Biochemist: What surface does this nanobody cover on its target, the NTF2 fold immunity protein domain-containing protein from Marinomonas primoryensis? These are the sequences.

Target: MPKEEQHITRKMQYYLFQGIYSEYEEKTKELTTKADVCKKYLGGNKIHWNALPENVKEVLIDLTYRGDYTGSDDTRGNTRKVIVPSVYKDQQEGLKGDRSDFYRVMKNERLWKIKFGIDDNLHEKRTEKLE

Starting nanobody: QVQLVESGGGLVQAGDSLRLSCAASGRWSSFNRMGWFRQAPGKERERVASINTILEKIDYADSVKGRFTISRDNAKRTLYLQMNTLKPEDTAVYYCAALYRGRRIYWGQGTQVTVSS

The predicted pose of the binder on its target:
Amino acid sequence: MPKEEQHITRKMQYYLFQGIYSEYEEKTKELTTKADVCKKYLGGNKIHWNALPENVKEVLIDLTYRGDYTGSDDTRGNTRKVIVPSVYKDQQEGLKGDRSDFYRVMKNERLWKIKFGIDDNLHEKRTEKLE
Amino acid sequence: QVQLVESGGGLVQAGDSLRLSCAASGRWSSFNRMGWFRQAPGKERERVASINTILEKIDYADSVKGRFTISRDNAKRTLYLQMNTLKPEDTAVYYCAALYRGRRIYWGQGTQVTVSS
Repeated sequence: MPKEEQHITRKMQYYLFQGIYSEYEEKTKELTTKADVCKKYLGGNKIHWNALPENVKEVLIDLTYRGDYTGSDDTRGNTRKVIVPSVYKDQQEGLKGDRSDFYRVMKNERLWKIKFGIDDNLHEKRTEKLE
Repeated sequence: QVQLVESGGGLVQAGDSLRLSCAASGRWSSFNRMGWFRQAPGKERERVASINTILEKIDYADSVKGRFTISRDNAKRTLYLQMNTLKPEDTAVYYCAALYRGRRIYWGQGTQVTVSS
């Protein structure tokens, strides 16, 4: 989406600090489907990014944007270790919505609040988006 | 909880170098953007350098390009600003700032940098 060049609003200043949505999507695709990720979490099996449902992509992108789609650089642990296999399973088995394994992972409040230390309403909004 | 603490400021002469540090507490991966800002007496706070830690992109104010370098040490959970070829106009209180989980901006208390001619 092009931004107006003549006016930089407070929202646009914040957005320039944040980066562009398409760059976050490309980063999320890398974190989900790149060969080293597939080897590490899926035994070399692959996730096909373009075939993922849009709501699944949007939740994965939000996780990336917020720094919650991690590989293990702090004490909250490695969220991709549980997310990537769940997304793969859903793609293989055709699981969608509240029947998906990804939904089950995201709805697991104990996992997110205790293991990952993420205790806010963003988690609830993410699960709602997957319904 | 989330806290940013700057150190490394001081009094130096023009042409000298200084390295500022910003120690961060909280979930390191959740600092989505980090940066250095400065405020000289009587002026508004301005951006000096920033990094998008997710996209790994760095941006500098024109006045410091080629002289200042922003970097991170993930193991030490520390953001740095290497300031070379300091000028009197670089005199300011320098602040570390970060966007946490894409929601809230946290600021450090600031560290004074004074560059004498």

Structural biologist: It covers helices and adjoining loops, from the target's L16, F17, E23 and Y24 across Y65 and R66 to D68 and D120. Numbering is sequential along each chain rather than by an antibody scheme. All the structures and binding effects here are computed, not measured.

Biochemist: The first variant is S30D+R33I, both in CDR1. Would you keep it or drop it?

Structural biologist: Either way; predicted binding hardly shifts, so the starting design remains the current lead. S30 only grazes the target, whereas D30 forms a salt bridge with its R76. R33 brushes the target's L16, while I33 packs against F17. The pose moves too, bringing the binder's I105 against the target's Q13, yet these contacts yield no net gain.

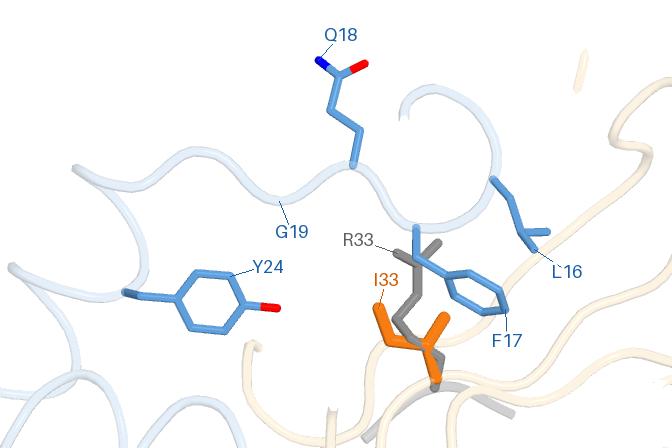
R33I is shown near the target's L16 and F17, with the old side chain gray, the new one orange and target residues blue. Throughout, dashed lines are the polar contacts of just the one model drawn; only those that persist from model to model count as bonds in the text.

Biochemist: Would N32M+L55F be preferred over the current lead?

Structural biologist: No, the lead is predicted to bind better. In CDR1, N32 hydrogen-bonds to the target's backbone at Y65 and R66 and packs on R66. In CDR2, L55 rests against the target's E23 and Y24. The variant has no reliable pose. Lost hydrogen bonds or extra bulk could be responsible, but the replacements can't be separated.

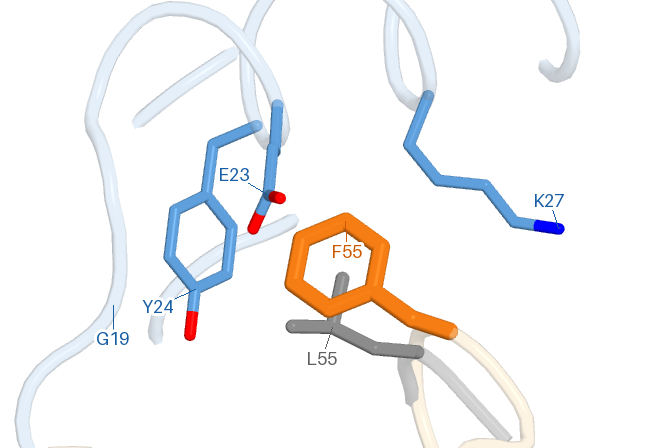
L55F is shown with the target's E23, Y24 and K27.

Biochemist: How does L55G+R101Y bind compared with the current lead?

Structural biologist: Far more weakly, by prediction. Glycine removes the side chain covering the target's E23 and Y24. In CDR3, R101 forms salt bridges with the target's D68 and D120, which neutral tyrosine cannot reproduce. Either loss could matter, and the model finds no convincing placement.

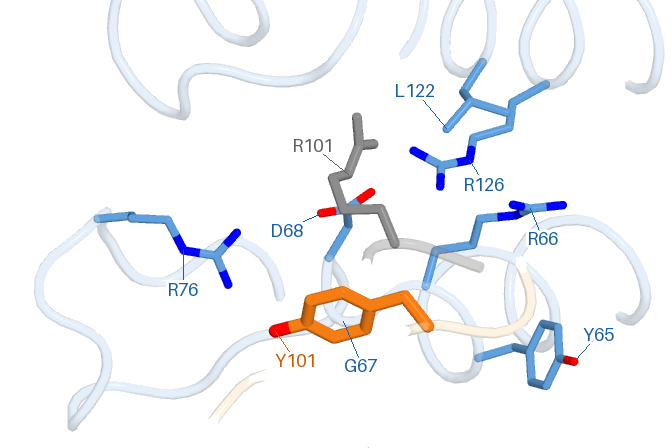
R101Y is shown with the target's R66, D68 and R126.

Biochemist: I only have budget for variants that improve binding. Does N52Y qualify?

Structural biologist: It doesn't; predicted binding drops sharply. N52, in CDR2, hydrogen-bonds to the target's Y24. With tyrosine there is no dependable pose, so I can only infer that a large ring doesn't fit where the small amide does.

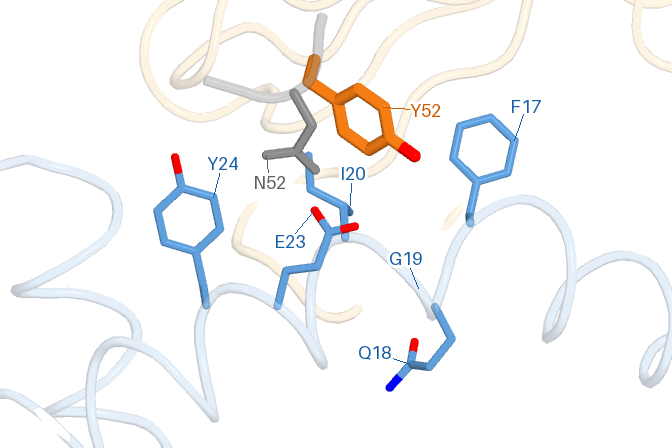
N52Y is shown with the target's F17, E23 and Y24.

Biochemist: Is the binder improved by I54Q?

Structural biologist: It appears not; modelled binding worsens. I54, also in CDR2, nestles against the target's Y24, T64 and Y65. Glutamine leaves the pose uncertain, and its flexible, polar side chain probably suits that largely aromatic patch less well.

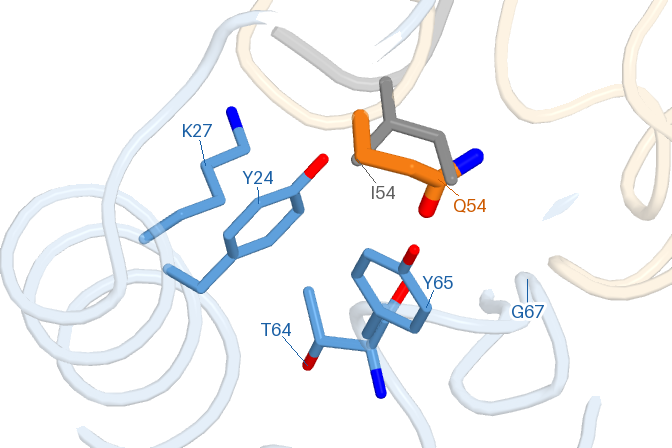
I54Q is shown with the target's Y24, T64 and Y65.

Biochemist: Is G102A a poorer binder than the current lead?

Structural biologist: No, it is predicted to be about equivalent. G102, in CDR3, makes a backbone hydrogen bond to the target's R66, while alanine packs against Y65 instead. The exchange seems roughly even, and the lead keeps glycine.

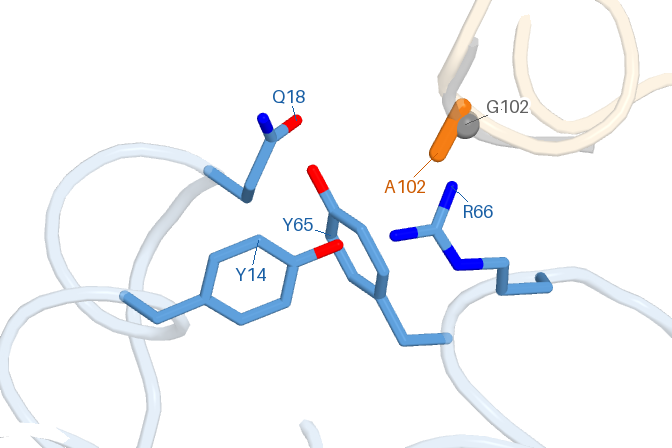
G102A is shown with the target's Y65 and R66.

Biochemist: Would you keep R27G+R103I or drop it?

Structural biologist: Either way; computed binding is about the same, so the lead stands. In CDR1, R27 bonds to the target's G67 backbone and pairs with D68, while glycine makes no lasting contact. In CDR3, I103 retains R103's packing on the target's L122 and loses its salt bridge with D120, but also removes a positive charge beside the target's R66. Losses and relief may cancel.

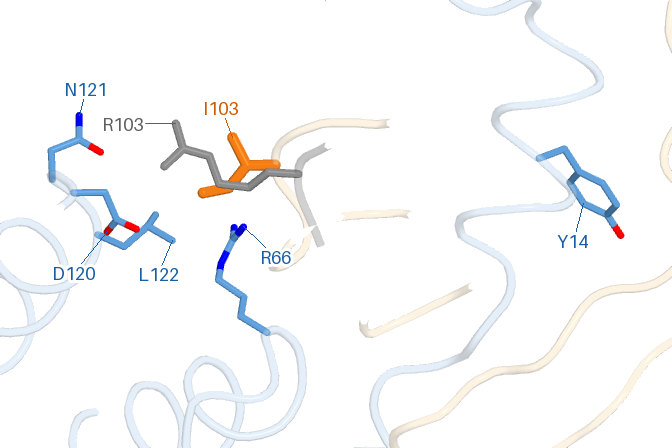
R103I is shown with the target's R66, D120 and L122.

Biochemist: Would I54Y be preferred over the current lead?

Structural biologist: No, the lead is predicted to bind far better. Isoleucine's packing on the target's Y24, T64 and Y65 gives way to an unresolved pose. Taken with glutamine, this suggests the site needs a compact, nonpolar side chain.

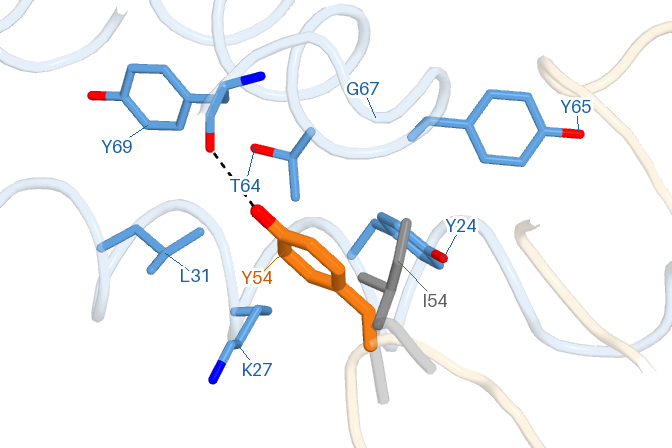
I54Y is shown with the target's Y24, T64 and Y65.

Biochemist: How does R33V bind compared with the current lead?

Structural biologist: Much as the lead does, in the prediction. Valine packs against the target's L16, which arginine only skims. As in the isoleucine variant, added hydrophobic contact here brings no clear benefit, and it isn't carried forward.

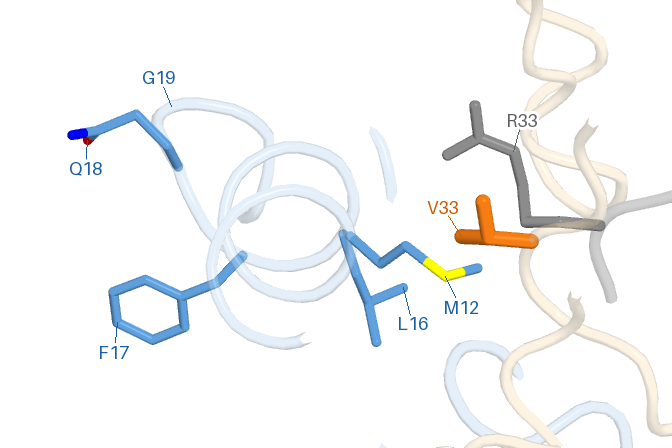
R33V is shown with the target's L16 and F17.

Biochemist: Does L55A qualify for my budget?

Structural biologist: It doesn't; predicted binding falls steeply, and no trustworthy pose emerges. Alanine is probably too short to cover the target's E23 and Y24 as leucine does. This replacement stands alone, so it shows that shortening L55 is enough for a large predicted loss.

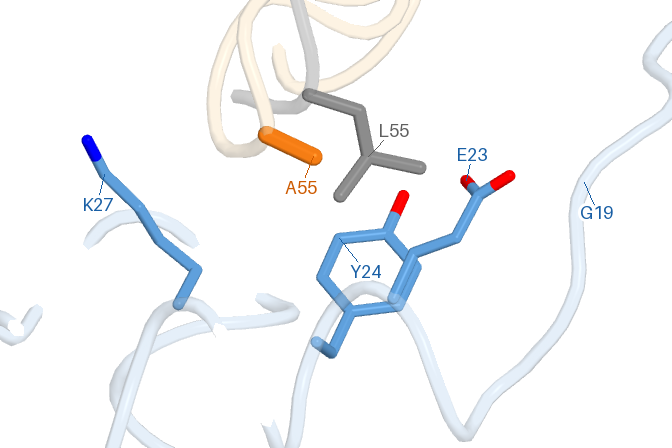
L55A is shown with the target's E23 and Y24.

Biochemist: Is the binder improved by R33G?

Structural biologist: It appears so; predicted binding rises, and this becomes the current lead. Arginine brushes the target's L16 and glycine just grazes F17, so the contacts don't explain it. Since valine gives no gain, removing the charge seems insufficient. Extra room or backbone freedom may be what helps.

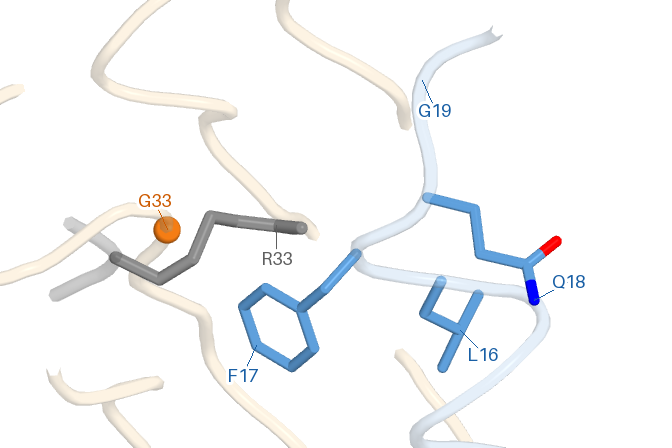
R33G is shown with the target's L16 and F17.

Biochemist: Is N32T, added to that, a poorer binder than the current lead?

Structural biologist: No, it is predicted to be a better one, and it takes over as the lead. Threonine keeps asparagine's packing on the target's R66 but gives up the hydrogen bond to the Y65 backbone. Elsewhere, the binder's R103 now packs on R66, and its R27 loses a bond that the previous lead makes to the target's F116 backbone. A short, branched residue may fit better here, which is compatible with the poorer showing of the methionine variant.

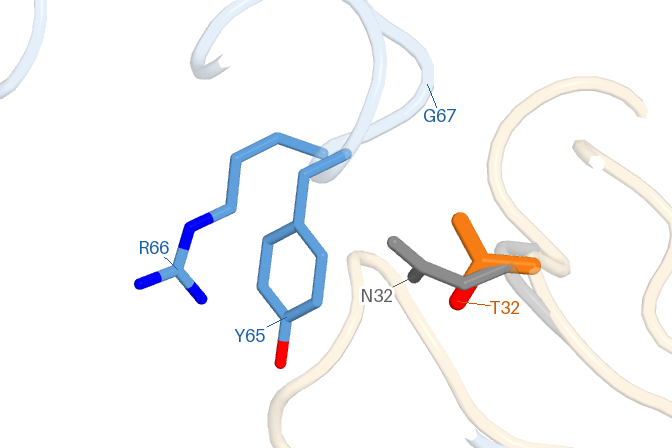
N32T is shown with the target's Y65, R66 and G67.

Biochemist: Would you keep I105L or drop it?

Structural biologist: Either way; modelled binding barely moves, so the lead retains isoleucine. I105, in CDR3, packs on the target's Q13 and Y14, whereas leucine lies loosely near M12 and L16. The binder's R27 regains its bond to the target's F116, perhaps offsetting the looser packing.

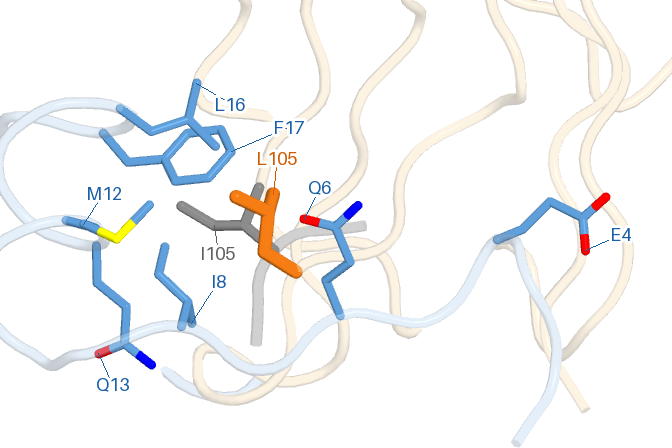
I105L is shown with the target's M12, Q13 and L16.

Biochemist: Would S30G+R103E be preferred over the current lead?

Structural biologist: Yes, it is predicted to bind better and becomes the new lead. Glycine gives up the hydrogen bond that S30 now makes to the target's R76. R103 sits against the target's like-charged R66, whereas glutamate forms a salt bridge with it and adds a backbone hydrogen bond to Q13, though it lies near the acidic D120. The binder's S29 also gains a bond to the target's T75, and its L99 packs on Q13. Turning repulsion into attraction is a plausible cause, but neither replacement is tested alone.

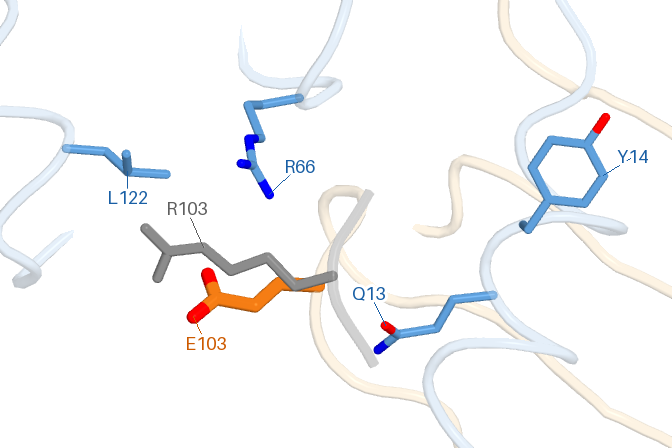
R103E is shown with the target's Q13, R66 and L122.

Biochemist: How does M34L bind compared with the current lead?

Structural biologist: Essentially as the lead does, by prediction, so methionine stays. This CDR1 position is peripheral, with methionine skimming the target's L16 and leucine its F17. The binder's G102 gains a backbone bond to the target's Y65, with no evident benefit.

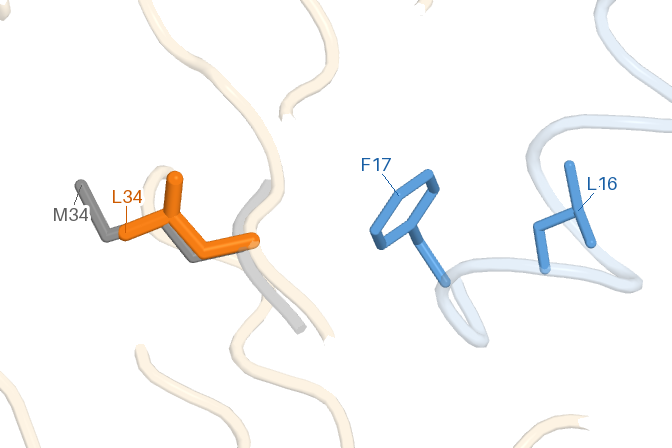
M34L is shown with the target's L16 and F17.

Biochemist: Which design is best overall?

Structural biologist: The one carrying S30G+N32T+R33G+R103E. It is predicted to bind far better than the start, although its interface is modelled with only moderate confidence.

Final nanobody: QVQLVESGGGLVQAGDSLRLSCAASGRWSGFTGMGWFRQAPGKERERVASINTILEKIDYADSVKGRFTISRDNAKRTLYLQMNTLKPEDTAVYYCAALYRGERIYWGQGTQVTVSS

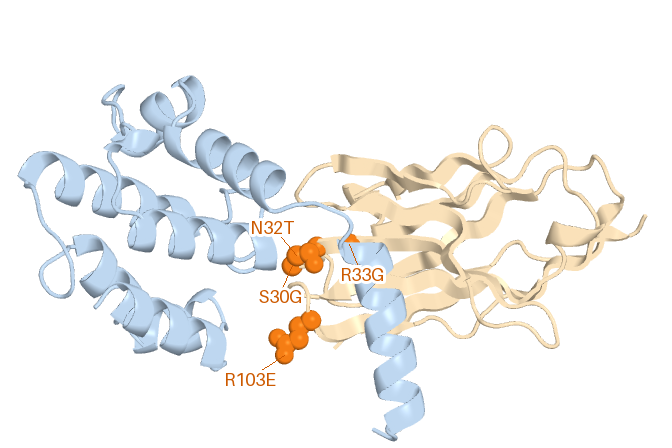
The final complex is shown with the target pale blue, the binder pale orange and the side chains that differ from the start as orange spheres.

Biochemist: So what does this target want from a binder?

Structural biologist: The predictions favor a closely fitted CDR2, with a small polar N52 bonding to the target's Y24, aliphatic I54 and L55 packing around that ring, and K57 pairing with the target's E23. In CDR3 they favor a positive R101 facing the target's D68 and D120 and a negative E103 facing its R66, though both positions are changed only in paired replacements. In CDR1 they favor threonine at 32 and glycine at 33, where extra hydrophobic packing adds little.

The final model also places the binder's L99, I105 and framework F37 and W107 on the target's helical face around M12 and L16, with framework R47 on Y15 and E44 paired with K11. Of these, only I105 is varied. The predictions argue against tyrosine at binder positions 52 and 54, glutamine at 54, and shortening L55.